Student: The target is the bacterial outer-membrane lipoprotein LolB: MLNVIDFLGKAFTAEEDGSFIRTTIEGDEGHGLYSHHIEARNGLWQMNLDGNGVVQTIFLQVDPKSSLPFGLEAGMAPRDVLARFGIPDKKGDEQVNKLLGKYGPWMRFDREAMSIHVEFHADSHLLKQITIMLPEVAP

The starting design is a 67-residue minibinder: MTVIRPEYEGDKVRAKVEVFNDKGIRIARVTLFITRKELEELLEDEDSIDFDPWGWWQRLRRLRKRR

How does it sit?

Tutor: Every structure and binding effect here is computed rather than measured. The binder's first helix lies against target Gln95 and Asn97 through Leu100. Its second helix meets target Phe59, Leu100, Tyr103 and Pro139, while a loop and the third strand reach the target's C-terminal end. This design is our parent sequence until a mutant improves on it.

Student: Is the interaction likely to be reinforced by threonine in place of Leu42?

Tutor: No, likely badly undermined. Leu42, in the first helix, rests against target Leu99 and Leu100, and its backbone hydrogen-bonds to Asn97. The mutant cannot be placed reliably; threonine may be too short and polar for that patch.

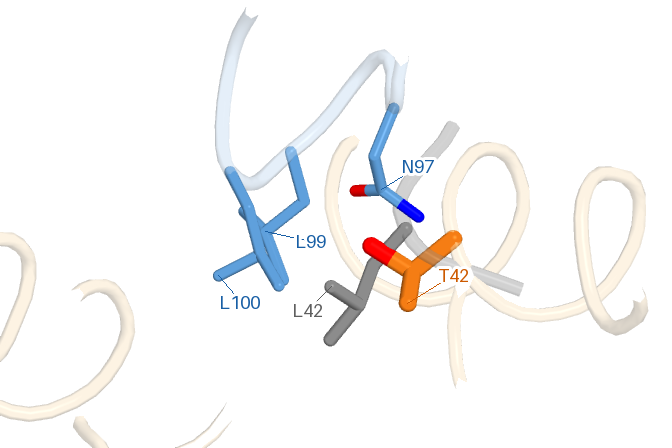
Threonine (orange) in place of binder Leu42 (gray), with target Asn97, Leu99 and Leu100 (blue). In every panel, a dashed line is a polar contact in that particular model; the text goes by what most predictions agree on, which may be fewer bonds.

Student: Is isoleucine in place of Leu42 predicted to strengthen or weaken binding?

Tutor: To weaken it, again with no dependable pose. Isoleucine stays hydrophobic and costs less than threonine, but both branch near the backbone, so leucine's shape probably matters too.

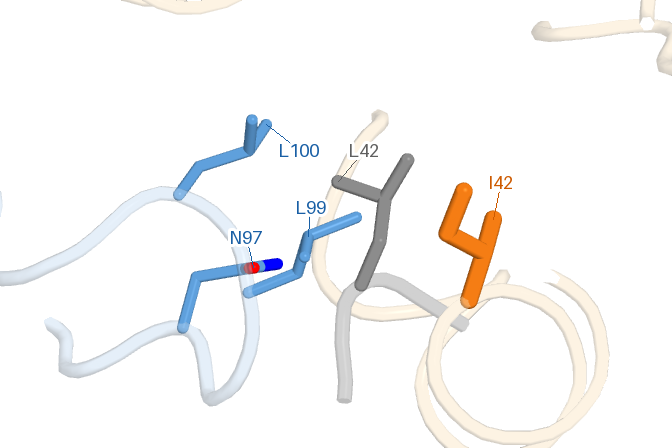
Isoleucine in place of Leu42, with target Asn97, Leu99 and Leu100.

Student: What is expected from isoleucine in place of Leu32?

Tutor: Improvement, so it enters the parent sequence. Neither residue at this third-strand position touches the target steadily. Binder Trp54 gains contact with target Thr131, suggesting an indirect effect.

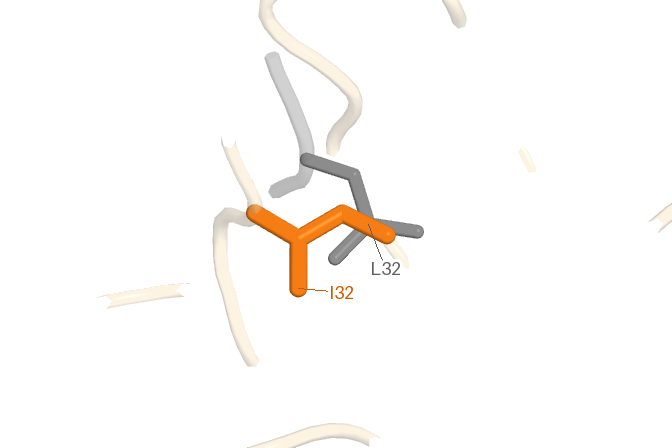
Isoleucine in place of Leu32, with no target residue close enough to draw.

Student: How does binding shift, if at all, with tyrosine in place of Trp54?

Tutor: Predicted binding shifts downward. From the second helix, Trp54 spans target Phe59, His117, Thr131, Met133 and Pro139. Tyrosine keeps only the last three, and its hydroxyl may suit this largely nonpolar surface poorly.

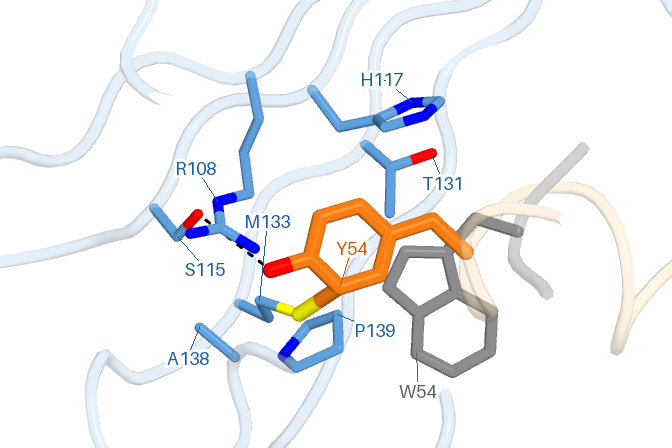
Tyrosine in place of Trp54, with target His117, Thr131, Met133 and Pro139.

Student: Do methionine in place of Arg29 and isoleucine in place of Phe51 cost us anything?

Tutor: Yes, much predicted binding is lost. Third-strand Arg29 forms a salt bridge with target Asp28, and first-helix Phe51 grazes target Gln95. The mutant has no trustworthy pose, and neither substitution can be blamed alone.

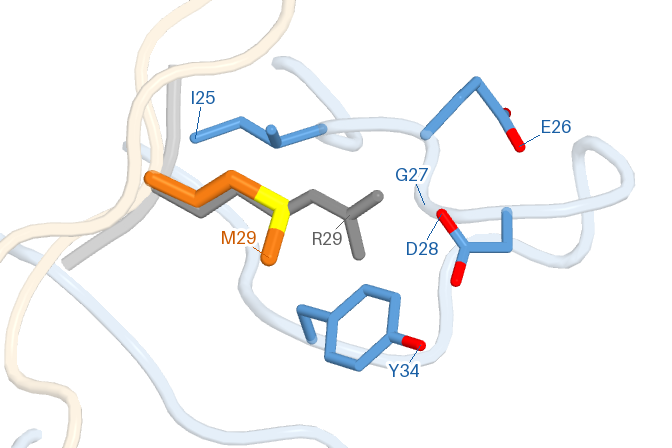
Methionine in place of Arg29, overlaid on the parent pose, with target Asp28 and Tyr34.

Student: Does binding survive aspartate in place of Gly55 intact?

Tutor: No, it is predicted to weaken sharply, leaving the pose uncertain. Gly55, in the second helix, lies just against target Tyr103 and Glu119. Aspartate plausibly crowds that spot and repels the glutamate.

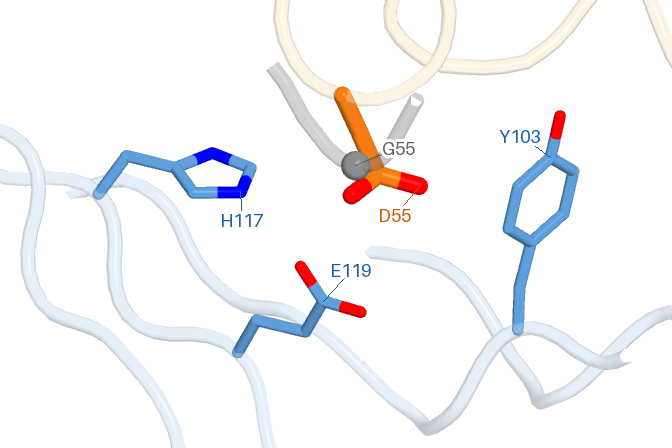
Aspartate in place of Gly55, with target Tyr103, His117 and Glu119.

Student: Are aspartate in place of Glu44 and tyrosine in place of Gln58 likely to reinforce the interaction?

Tutor: No, they likely undermine it. In the first helix, the shorter aspartate keeps the salt bridge to target Lys98 but stops packing against it. In the second, tyrosine trades a hydrogen bond to target Gln46 for packing. Binder Asn21 also loses its bond to target Ala138. Any of these could contribute.

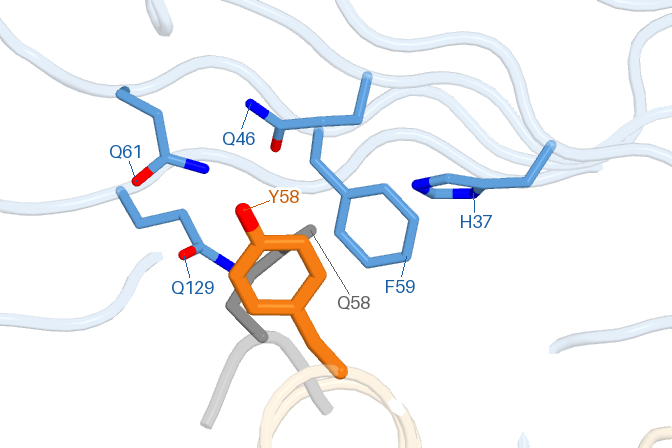
Tyrosine in place of Gln58, with target Gln46, Phe59 and Gln129.

Student: Should valine in place of Asp52 strengthen or weaken binding?

Tutor: Neither; predicted binding stays about the same, and the parent sequence stands. In the loop between the helices, valine loses aspartate's hydrogen bond to target His117 but still touches Tyr103 and Trp106. Nonpolar contact with those rings may compensate.

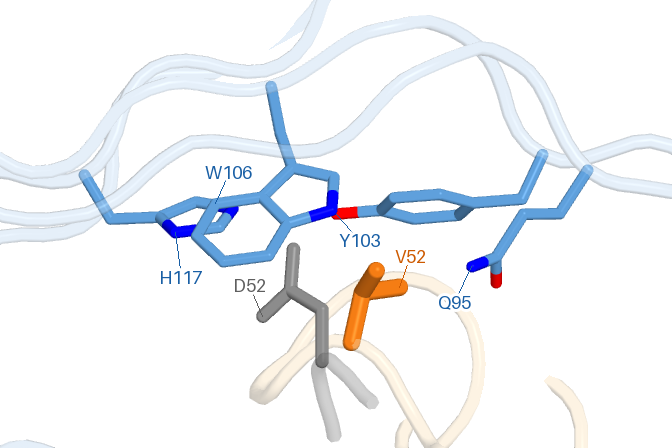
Valine in place of Asp52, with target Tyr103, Trp106 and His117.

Student: Briefly, what follows from asparagine in place of Glu41 and phenylalanine in place of Leu63?

Tutor: A steep predicted decline, with no reliable pose. Glu41 and Leu63, one on each helix, both touch target Leu99, and Glu41 also meets target Lys98. Shortening one and enlarging the other may spoil that fit.

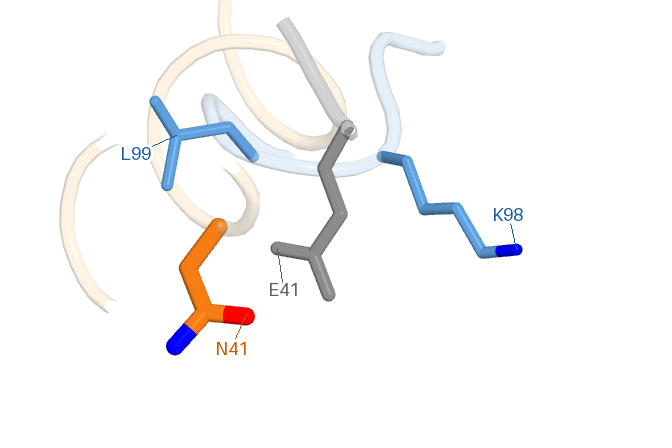
Asparagine in place of Glu41, overlaid on the parent pose, with target Lys98 and Leu99.

Student: Which way, if any, does binding move with threonine in place of Ile34?

Tutor: Far downward, in the prediction. Third-strand Ile34 only brushes target Leu99; in the mutant, both this position and binder Glu41 lose touch with it. Those small losses hardly explain the drop, though isoleucine may also support the binder's core.

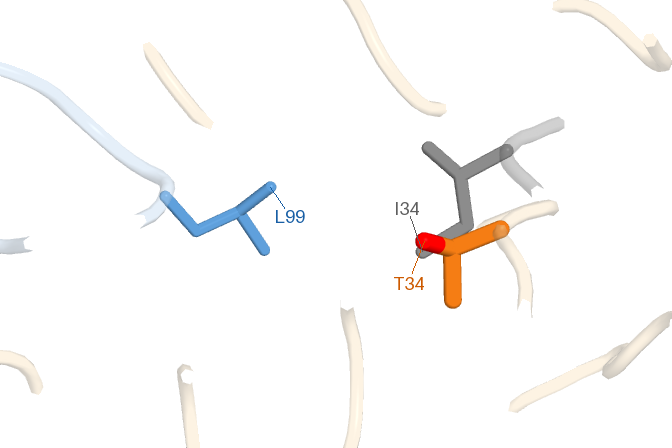
Threonine in place of Ile34, with target Leu99.

Student: Is there a cost to leucine in place of Asn21 and threonine in place of Trp57?

Tutor: Yes, a large predicted loss. Loop residue Asn21 hydrogen-bonds to the target backbone at Glu136 and Ala138, which leucine's side chain cannot do. Second-helix Trp57 leans on target Phe59, where threonine would offer less surface. The mutant's placement is unresolved, and either substitution could be responsible.

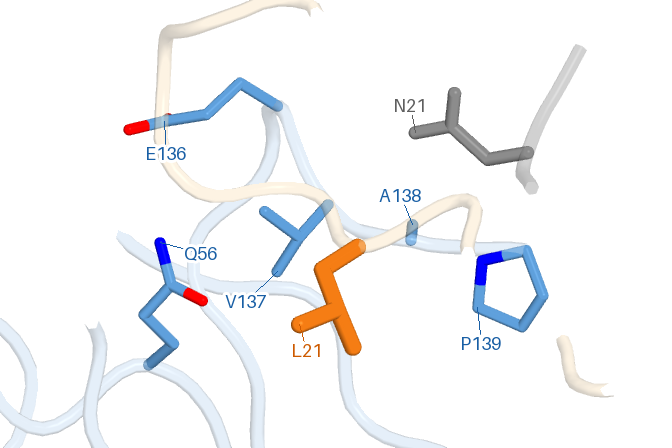
Leucine in place of Asn21, overlaid on the parent pose, with target Glu136, Ala138 and Pro139.

Student: Does binding survive alanine in place of Arg29 and leucine in place of Trp54?

Tutor: Yes, and it is predicted to improve, so both join the parent sequence. Alanine gives up the salt bridge to target Asp28 and nestles against Tyr34, while binder Arg26 gains a backbone hydrogen bond with target Leu33. Of tryptophan's contacts, leucine retains only target Pro139. A closer approach of the strand may outweigh that loss, but neither substitution earns the credit alone.

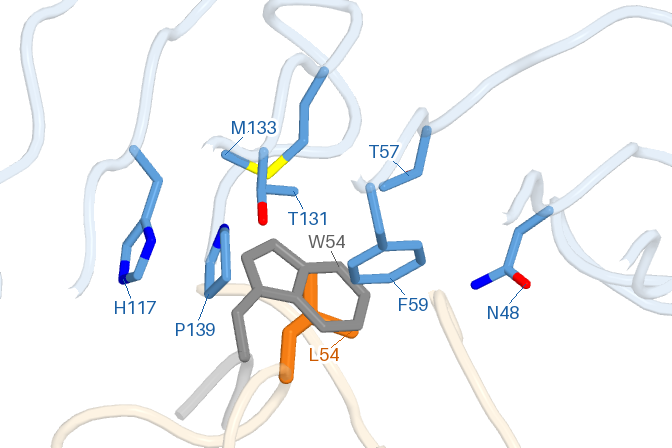
Leucine in place of Trp54, with target Phe59, Met133 and Pro139.

Student: Are methionine in place of Arg59 and tyrosine in place of Leu60 likely to reinforce binding?

Tutor: No, they likely undermine it. Both original second-helix residues touch target Leu100, and Arg59 also meets target Tyr103 and forms a salt bridge with Glu119. Methionine keeps only Leu100. The pose shifts, tyrosine reaches target Ile25 and Glu26, and contacts with target Leu33 disappear.

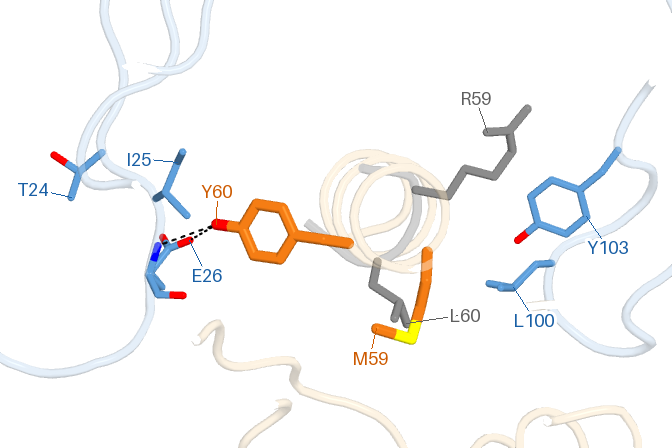
Methionine and tyrosine in place of Arg59 and Leu60, with the parent overlaid on the new pose, near target Ile25, Glu26 and Leu100.

Student: Is glutamate in place of Arg59 predicted to strengthen or weaken binding?

Tutor: To weaken it. Glutamate likewise keeps target Leu100 but loses Tyr103 and Glu119, and contacts with target Leu33 and Tyr34 go too. A long, positive side chain seems preferred, despite target Lys128 nearby.

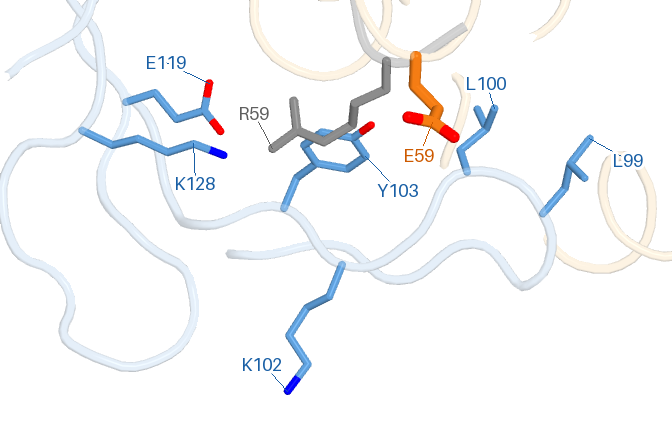
Glutamate in place of Arg59, with target Leu100, Tyr103, Glu119 and Lys128.

Student: In short, what comes of valine in place of Glu44 and tryptophan in place of Gln58?

Tutor: A large predicted decline. Valine forfeits the salt bridge to target Lys98. Tryptophan covers target Gln46, Phe59 and Gln61 but drops the hydrogen bond to Gln129. Binder Arg26 and Ala29 also lose their contacts. The added packing apparently cannot repay these losses.

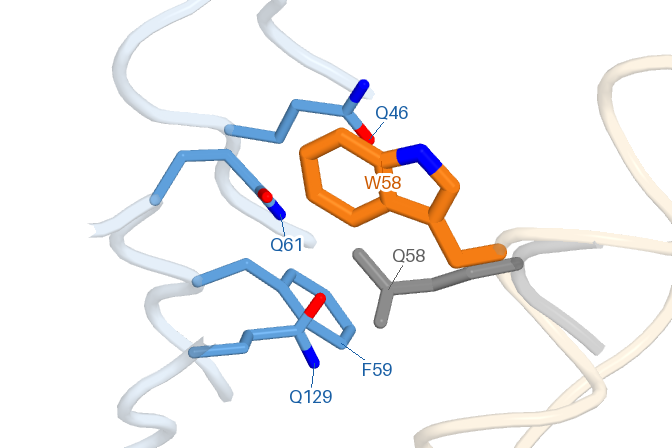
Tryptophan in place of Gln58, with target Gln46, Phe59, Gln61 and Gln129.

Student: Does binding shift with methionine in place of Ile25 and lysine in place of Pro53?

Tutor: Modelled binding shifts far downward. Methionine preserves the loop's contact with target Leu33. At the start of the second helix, lysine exchanges target Pro139 for Gln95 and Tyr103, while binder Arg26, Ala29 and Asp45 lose contacts. Proline's rigidity may help position the helix, though its effect is not isolated.

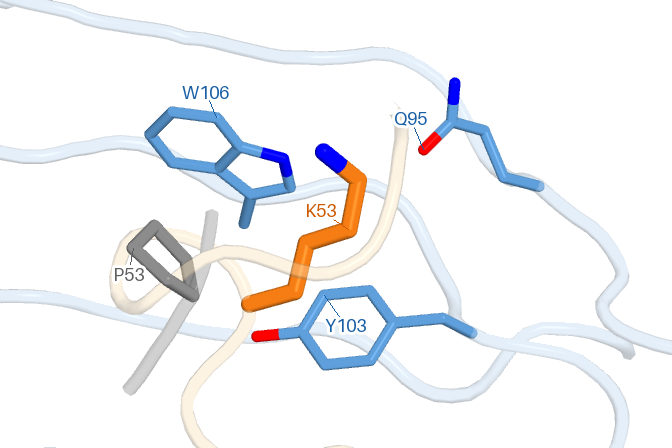
Lysine in place of Pro53, with the parent overlaid on the new pose, near target Gln95, Tyr103 and Trp106.

Student: Does methionine in place of Phe51 cost us anything?

Tutor: No, it gains predicted binding and is kept. In this parent, Phe51 lies against target Gly92, Gln95 and Trp106, whereas the more flexible methionine only skims target Lys90 and Trp106. The contacts do not explain the gain.

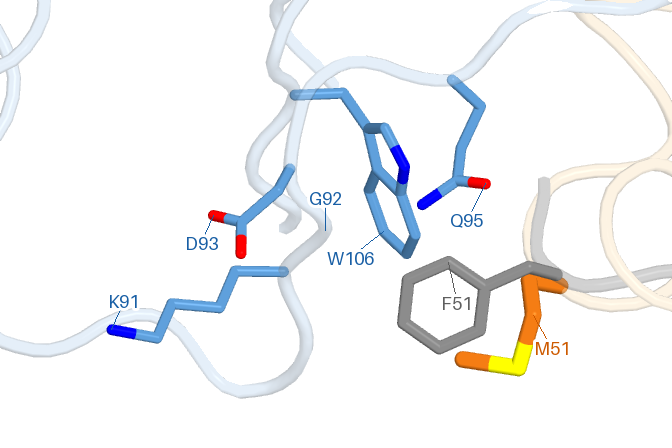
Methionine in place of Phe51, with target Gly92, Gln95 and Trp106.

Student: Which design is best overall?

Tutor: This one: MTVIRPEYEGDKVRAKVEVFNDKGIRIAAVTIFITRKELEELLEDEDSIDMDPLGWWQRLRRLRKRR

It carries alanine in place of Arg29, isoleucine in place of Leu32, methionine in place of Phe51 and leucine in place of Trp54. It is predicted to bind far better than the start, with a confidently modelled interface.

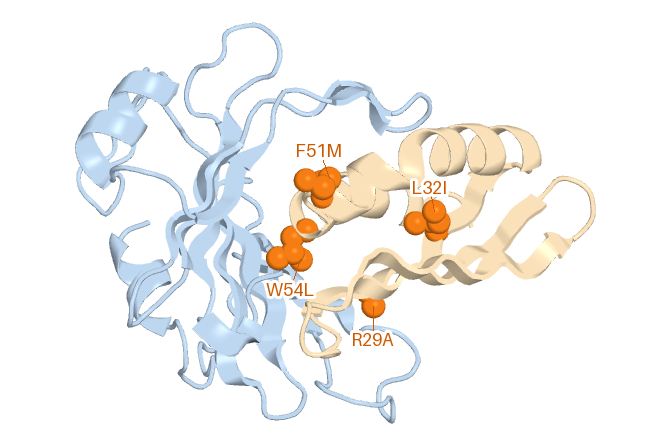
The final complex, with the target pale blue, the binder pale orange and the substituted side chains as orange spheres.

Student: What does this target want from a binder?

Tutor: The predictions favor hydrophobic cover for target Leu99 and Leu100, especially from binder Leu42, with Ile34 nearby. Binder Trp56, Leu60 and Leu63 share that patch, and Trp57 covers target Phe59. They also favor positive Arg59 facing target Glu119, and tiny Gly55 beside it. Paired substitutions suggest, less firmly, keeping the binder's polar Asn21 and Gln58, acidic Glu41 and Glu44, and rigid Pro53. Alanine at binder position 29 works together with leucine at 54, isoleucine suits 32, methionine suits 51, and 52 tolerates valine.

The predictions disfavor beta-branched residues at binder position 42, threonine at 34, tyrosine at 54, acids at 55 or 59, and possibly aromatics at 58.